Nanobody substitutions against a bacterial RNA-binding S4 domain-containing protein

Target, possibly one domain of the full protein: MVETSGPAIRLDKWLWHARFVKTRGLGADYAERGRVRLNGQPALKAHQNIRIGDVLTLGFGPKPRVVRVLGLGERRGPAPEAQMLYEDITPAG

Starting nanobody: QVQLQESGGGLVQPGGSLRLSCAASGTSFIILVMGWYRQAPGKERELVASITYSGRTLYAESVEGRFTISRDNVKNTLYLQMNSLKPEDTAMYYCRDMTYNSWGQGTQVTVSS

Structure prediction before any mutation:
């Protein structure tokens, strides 16, 4: 385990900061419905903490996206700023 | 926690060039997503350019083709090369650690005849 503790953010808040969901409530709903995996494991709670370097699998659309957390975010900023909070590592195909 | 110190601002004529530097200390620079923001009088702070640890960059439309962001992970320094400067580029420029949300104090860039 490369990261064991340190600064963290709630999953539902981060999804909203990174613009994967339009509202924090939708982020919470998706997490609780099993639409999010954290480092390969289901994230069943909206308030699940995530940290820099965590890998999220997001089942929000027709194809899942896999992203690595690069930044915690200060706010839900414009899309260009939000895109820098993660690296899209979704396998090609 | 990272400490950030900008330098290289100043007064320059339209069409001129300027290079901003941001020295980082106090934490591992290499994992950070870094960015340059600017704020002109009476305007909101805006993202100018950003760069990930892997070198992926993103630029505001207003500076694309004129500004180049880069990083030196050995010297723990972020750069902004600004070419073809316009009066509209006049602003306080801030270095930001976008990973953990630290800010520098800013360096003034003034583009005037």
């Amino acid at each position: 385990m490369v990261e064991t503790s340190g600064p963290a953010i709630r999953l539902d808040k981060w999804l909203w900061h990174a613009r994967f969901v339009k509202t924090r409530g939708l982020g919470a709903d998706y997490a609780e419905r099993g639409r999010v995996r954290l480092n390969g494991q289901p994230a069943l709670k909206a308030h699940q903490n995530i940290r820099i370097g965590d890998v999220l699998t997001l089942g929000f659309g027709p194809k899942p996206r896999v992203v690595r957390v690069l930044g915690l975010g200060e706010r839900r900023g414009p899309a260009p700023e939000a895109q820098m909070l993660y690296e899209d590592i979704t396998p090609a195909g | 926690q990272v400490q950030l110190q900008e330098s290289g601002g100043g007064l320059v004529q339209p069409g001129g060039s300027l290079r901003l530097s941001c020295a980082a200390s106090g934490t591992s620079f290499i994992i950070l997503v870094m960015g340059w923001y600017r704020q002109a009088p009476g305007k909101e702070r805006e993202l100018v350019a950003s760069i990930t640890y892997s070198g992926r960059t993103l630029y505001a439309e207003s500076v694309e083709g004129r500004f180049t962001i880069s990083r030196d992970n050995v010297k723990n320094t972020l750069y902004l090369q600004m070419n073809s400067l316009k009066p509209e580029d006049t602003a306080m420029y801030y270095c930001r650690d976008m990973t953990y949300n630290s800010w520098g104090q800013g360096t003034q860039v003034t583009v005037s005849s």

The target site comprised helical Pro80, Glu81, Met84 and Leu85, strand residues Arg68, Val69 and Glu87, and loop residues Gly6, Pro7, Ile52 and Leu70 through Glu74. It offered hydrophobic side chains, exposed backbone and acidic groups. Numbering runs sequentially along each chain, without an antibody scheme. All structures and binding changes were computed, and none was measured at the bench. Each design was made from, and compared with, the best design so far.

1. Combining p.Tyr53Leu, p.Arg96Asn and p.Thr99Ile gave a large predicted loss. Binder Tyr53 in CDR2 had rested on target Leu70. In CDR3, Arg96 had formed salt bridges with target Glu74 and Glu81, and Thr99 had hydrogen-bonded to the backbone of target Leu70 and Leu72. The variant could not be placed reliably. Losing the positive charge was a plausible, unisolated cause.

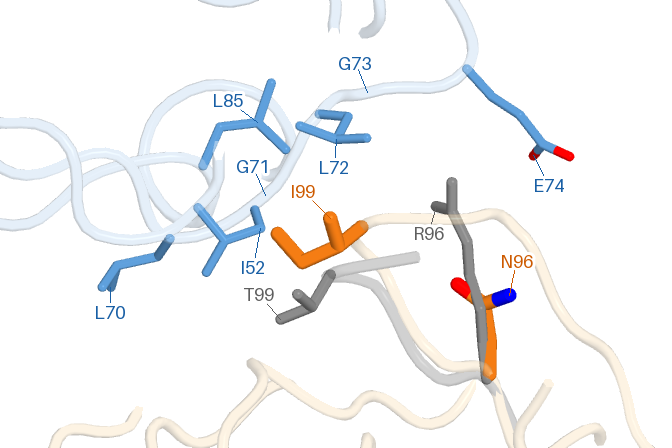
Substitutions p.Thr99Ile and p.Arg96Asn are overlaid on the earlier pose near target Leu70 through Glu74, with old side chains gray, new ones orange and target residues blue. These views use one predicted model apiece and draw its polar contacts as dashes; the text goes by what most predictions agree on, which may be fewer bonds.

2. The set p.Thr52Ser, p.Ser54Pro and p.Asn101Gly was predicted to diminish binding sharply. In CDR2, Thr52 had touched target Leu70 and Ser54 had grazed target Glu87, while CDR3 Asn101 had hydrogen-bonded to the backbone of target Gly73. No dependable pose emerged. Proline and glycine both alter backbone flexibility, so the loops may have changed shape.

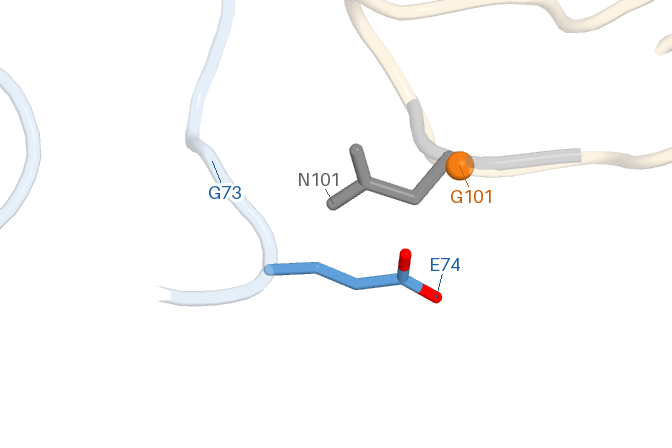
Substitution p.Asn101Gly is overlaid on the earlier pose beside target Gly73 and Glu74.

3. With p.Tyr53Leu, p.Ser54Lys and p.Arg56Thr, the nanobody was a much poorer predicted binder. CDR2 Arg56 had paired with target Glu87 and bonded to the backbone of target Tyr86. Threonine lacks that reach and charge, and leucine dropped the ring at binder position 53, but the uncertain pose left the cause open.

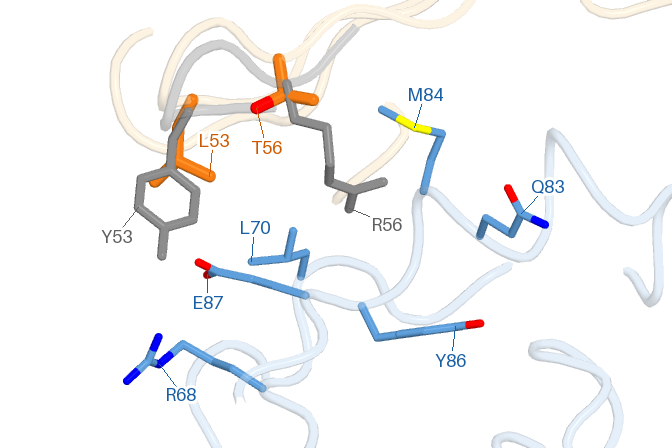
Substitutions p.Arg56Thr and p.Tyr53Leu are shown with target Leu70, Tyr86 and Glu87.

4. Substitutions p.Leu58Phe, p.Tyr100Phe and p.Asn101Tyr brought a steep predicted loss. CDR2 Leu58 had lain against target Pro80 and Met84, and CDR3 Tyr100 against target Pro7 and Ile52. The new arrangement was unresolved. Added bulk at binder positions 58 and 101 or the missing hydroxyl at 100 could each have contributed.

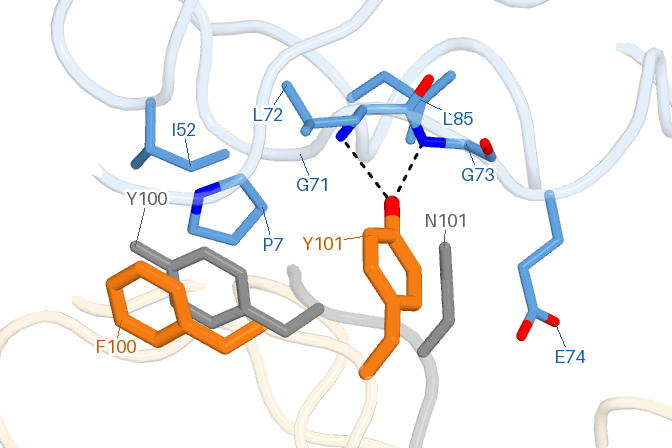
Substitutions p.Asn101Tyr and p.Tyr100Phe are shown near target Pro7, Ile52, Gly73 and Glu74.

5. Together, p.Tyr53Val, p.Met98Ile and p.Thr99Ile were predicted to diminish binding greatly. CDR3 Met98 had packed against target Met84, and its neighbor Thr99 against target Ile52 and Gly71. No trustworthy pose was found. Stiff, branched isoleucine may have fitted less well than flexible methionine or polar threonine, though the loss of binder Tyr53 confounded that reading.

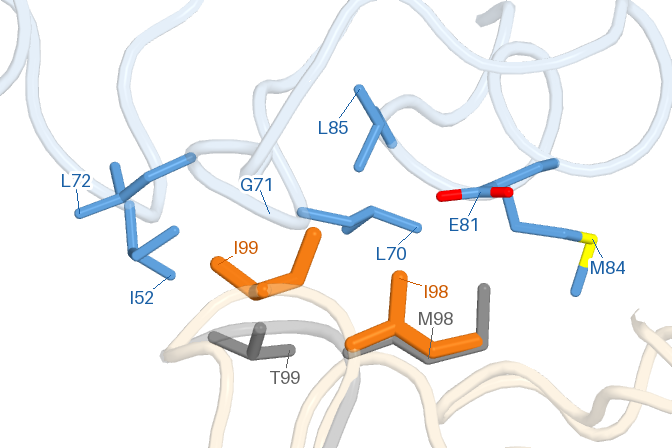
Substitutions p.Thr99Ile and p.Met98Ile are overlaid on the earlier pose near target Ile52, Leu72 and Met84.

6. On its own, p.Ile51Phe produced a large predicted loss. CDR2 Ile51 had only brushed target Met84, and the variant had no settled pose, so contacts did not explain the result. This position usually faces the nanobody core, where a larger ring might have displaced the loop.

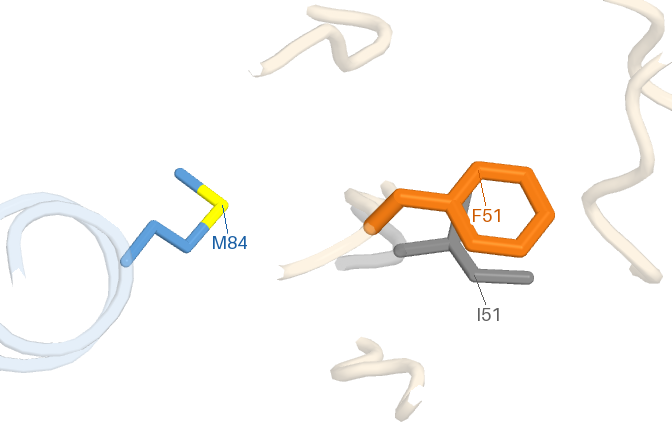
Substitution p.Ile51Phe is shown with target Met84.

7. The single substitution p.Leu58Pro gave a predicted gain. Binder Leu58 had contacted target Pro80 and Met84, whereas proline contacted only Met84. Added packing therefore did not account for the improvement, although the compact, rigid ring may have steadied the end of CDR2. This became the best design so far, and Pro58 was carried forward.

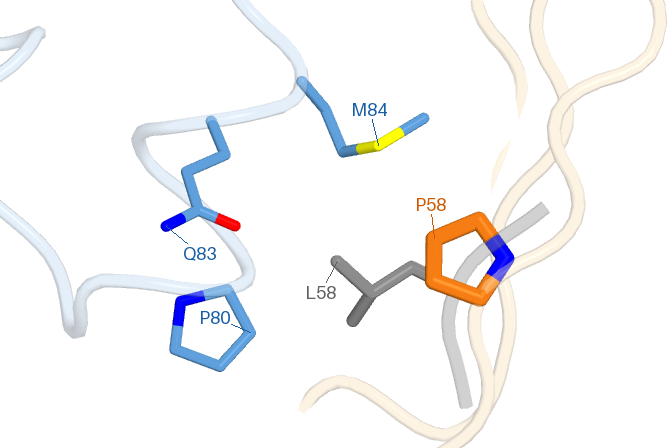
Substitution p.Leu58Pro is shown with target Pro80, Gln83 and Met84.

8. Introducing p.Ile51Leu, p.Pro58Thr and p.Asn101Tyr made a far poorer predicted binder. The substituted positions kept their contacts, and some new ones appeared, including binder Leu32 on target Leu70. However, binder Arg96 lost target Glu81, Met98 left target Met84, and Thr99 lost its backbone bond to target Leu72. A shift in CDR3 seemed to outweigh the additions, and none of these substitutions was kept.

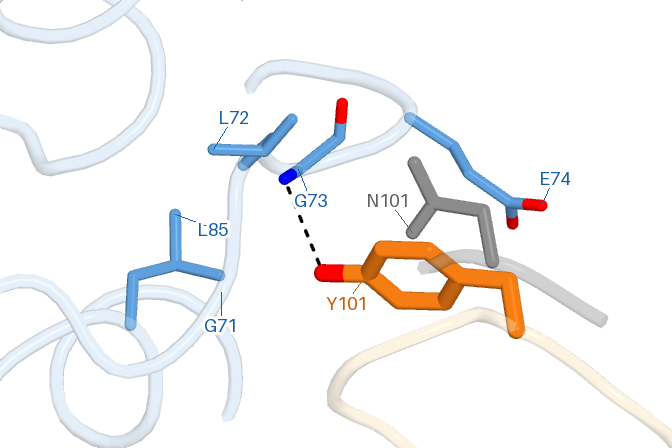
Substitution p.Asn101Tyr is shown beside target Gly71 through Glu74 and Leu85.

9. A large predicted loss followed p.Ser54Asn, p.Arg56Lys and p.Asn101Arg. In the Pro58 design, binder Ser54 had hydrogen-bonded to target Glu87, which also paired with binder Arg56. Lysine preserved the charge, and arginine added another where binder Asn101 had met target Glu74, yet the pose was unreliable. Charge complementarity alone appeared insufficient.

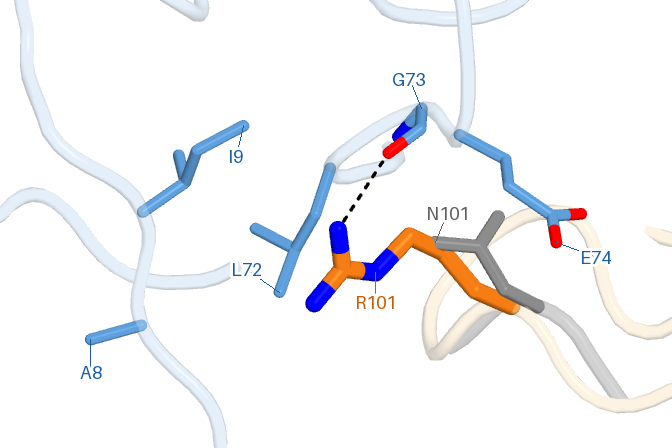
Substitution p.Asn101Arg is shown near target Ala8, Ile9, Gly73 and Glu74.

10. By itself, p.Arg96Gly was predicted to diminish binding severely. It removed the binder side chain that had bridged target Glu74 and Glu81, and no credible pose remained. The result supported a need for positive charge between these acids, although glycine might also have loosened the base of CDR3.

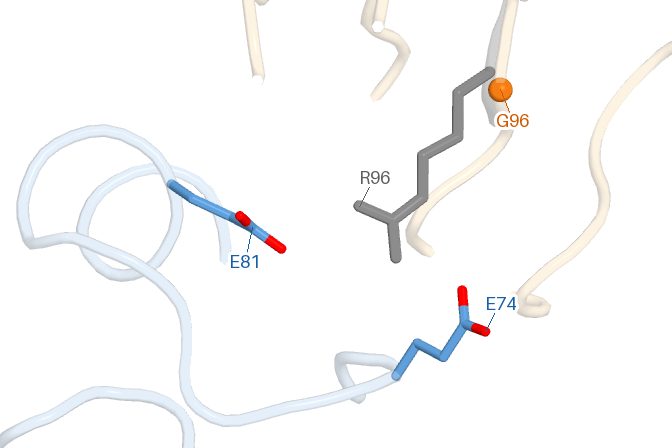
Substitution p.Arg96Gly is shown with target Glu74 and Glu81.

11. The combination p.Phe29Tyr, p.Thr52Ile and p.Arg96Lys was a better predicted binder. CDR1 Phe29 had made no steady contact, but tyrosine reached target Gly6 and Pro7. Binder Ile52 packed on target Met84, a hydrophobic partner that threonine had only skimmed. Lys96 held target Glu74 but not Glu81. Elsewhere, binder Leu32 settled on target Ile52 and Leu70, and Tyr53 bonded to target Glu87, while Arg56 gave up target Tyr86 and Glu87. The extra packing may have offset the lost salt bridges. All three substitutions entered the best design so far, with no way to apportion credit.

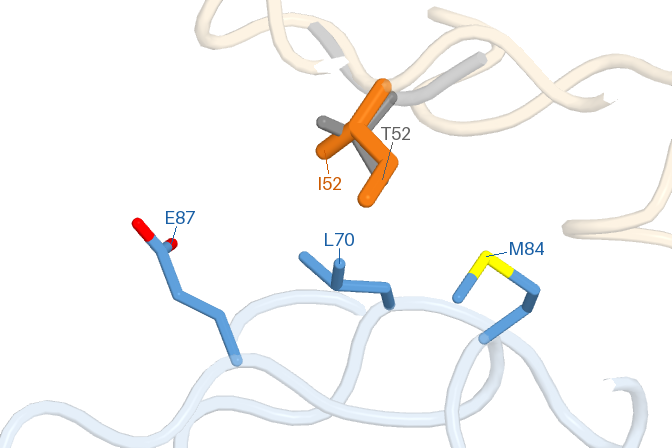
Substitution p.Thr52Ile is shown with target Leu70, Met84 and Glu87.

12. Adding p.Ser28Ile, p.Ser54Thr and p.Lys96Arg was predicted to boost binding. Binder position 28 in CDR1 stayed without steady contact, and position 54 still only grazed target Glu87. Restored Arg96 again engaged both target Glu74 and Glu81, as its broad guanidinium group allows. That was the likeliest explanation, though it was not tested separately. All three were carried forward.

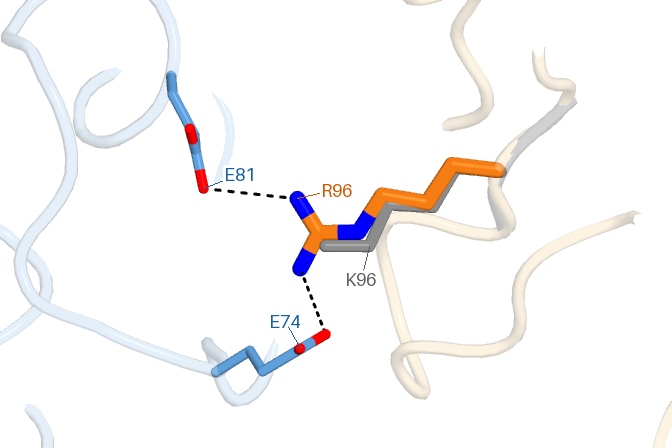
Substitution p.Lys96Arg is shown with target Glu74 and Glu81.

13. Making p.Tyr53Asn, p.Tyr100Thr and p.Asn101Ser caused a large predicted loss. Binder Tyr53 had packed on target Leu70 and bonded to target Arg68 and Glu87, but asparagine held none of them. Thr100 lost target Pro7 and scarcely reached target Ile52, and Ser101 lost the bond to target Gly73. The backbone bond from binder Thr99 to target Leu72 also went. The smaller side chains apparently could not span these gaps.

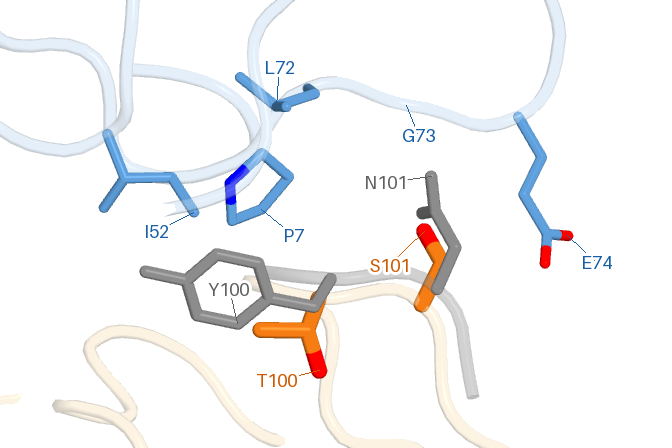
Substitutions p.Asn101Ser and p.Tyr100Thr are shown near target Pro7, Ile52, Gly73 and Glu74.

14. Tested alone, p.Asn101Tyr yielded a much poorer predicted binder. Tyrosine kept the bond to target Gly73 and added packing on target Leu72. Yet binder Tyr29 lost target Pro7, Val33 lost target Met84, and framework Tyr37 lost target Glu81. The ring may have fitted locally only by nudging the rest of the nanobody out of place.

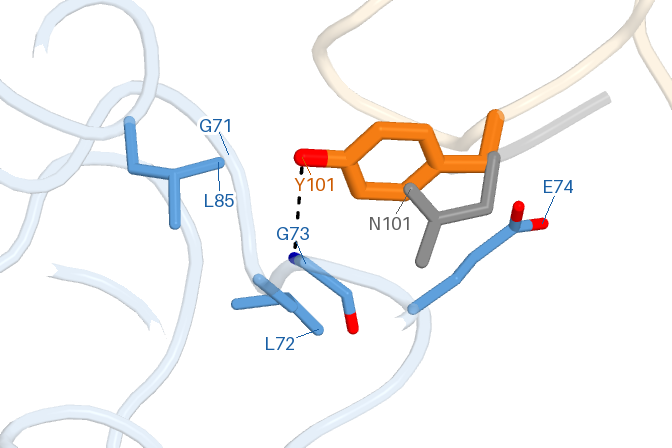
Substitution p.Asn101Tyr is shown with target Leu72, Gly73 and Glu74.

15. The lone substitution p.Tyr100Asn led to a heavy predicted loss. Binder Tyr100 had covered target Pro7 and Ile52, whereas the small, polar asparagine found no steady partner. Binder Tyr29 also left target Gly6 and Pro7, and Thr99 lost its backbone bond to target Leu72. The ring thus seemed to support neighboring contacts as well as its own.

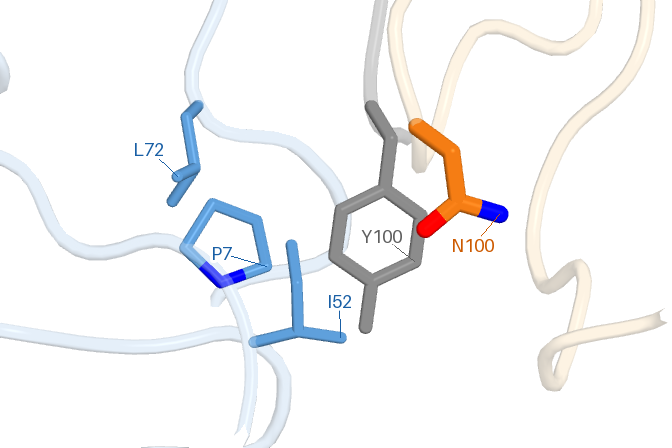
Substitution p.Tyr100Asn is shown with target Pro7, Ile52 and Leu72.

16. Jointly, p.Tyr29Phe, p.Tyr53Gly and p.Thr54Arg were predicted to diminish binding substantially. Binder Tyr29 had rested on target Gly6 and Pro7, and Thr54 had sat near target Glu87. Glycine removed the Tyr53 side chain that had linked target Arg68, Leu70 and Glu87. This was a reasonable suspect, but the pose was too uncertain to say more.

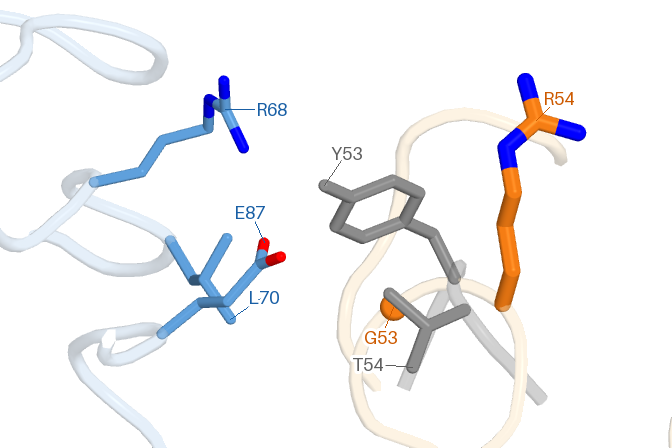
Substitutions p.Tyr53Gly and p.Thr54Arg are overlaid on the earlier pose near target Arg68, Leu70 and Glu87.

17. With p.Pro58Phe, p.Met98His and p.Tyr100Asn came a large predicted loss. Binder position 58 traded target Met84 for Pro80, His98 made only glancing contacts in place of packing on target Met84, and Asn100 again lacked a partner. Binder Leu47 lost target Glu81, Tyr53 its bond to target Arg68, and Thr99 its backbone bond to target Leu72. Since p.Tyr100Asn had been costly alone, the effect of the other two remained unclear.

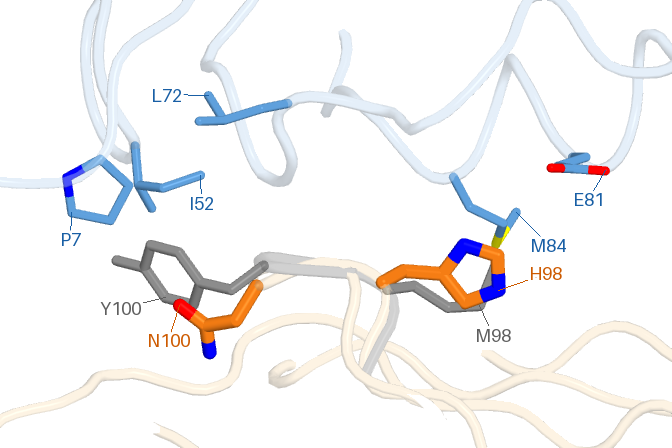
Substitutions p.Met98His and p.Tyr100Asn are shown near target Pro7, Ile52 and Met84.

Design 12 was the best overall and a far better predicted binder than the start, with a confidently modelled interface. It carried p.Ser28Ile, p.Phe29Tyr, p.Thr52Ile, p.Ser54Thr and p.Leu58Pro.

Final nanobody: QVQLQESGGGLVQPGGSLRLSCAASGTIYIILVMGWYRQAPGKERELVASIIYTGRTPYAESVEGRFTISRDNVKNTLYLQMNSLKPEDTAMYYCRDMTYNSWGQGTQVTVSS

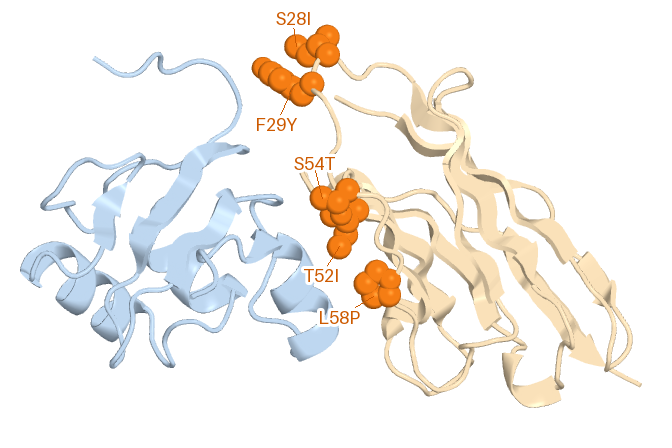
The final complex is shown with the target pale blue, the binder pale orange and side chains that differ from the start as orange spheres.

The predictions favored a positive side chain at binder position 96, preferably arginine, facing target Glu74 and Glu81. They also favored tyrosine at 100 over target Pro7 and Ile52, and compact asparagine at 101 against target Gly73. Between these, binder Thr99 paired with the backbone of target Leu72, a bond that several poorer designs lost.

Around target Met84, the preferred surface was largely hydrophobic, formed by binder Val33, Ile52, Pro58 and Met98. Of these, only proline was shown to help by a single substitution. Binder Tyr53 supplied a ring for target Leu70 and a hydroxyl for target Arg68 and Glu87, while Tyr29 and Leu32 extended the packing, though none was tested alone.

The clearest things to avoid, according to the predictions, were phenylalanine at binder position 51, glycine at 96, asparagine at 100 and tyrosine at 101. Replacements for Tyr53, Met98 and Thr99 appeared only in losing combinations, which gave weaker grounds for keeping those residues.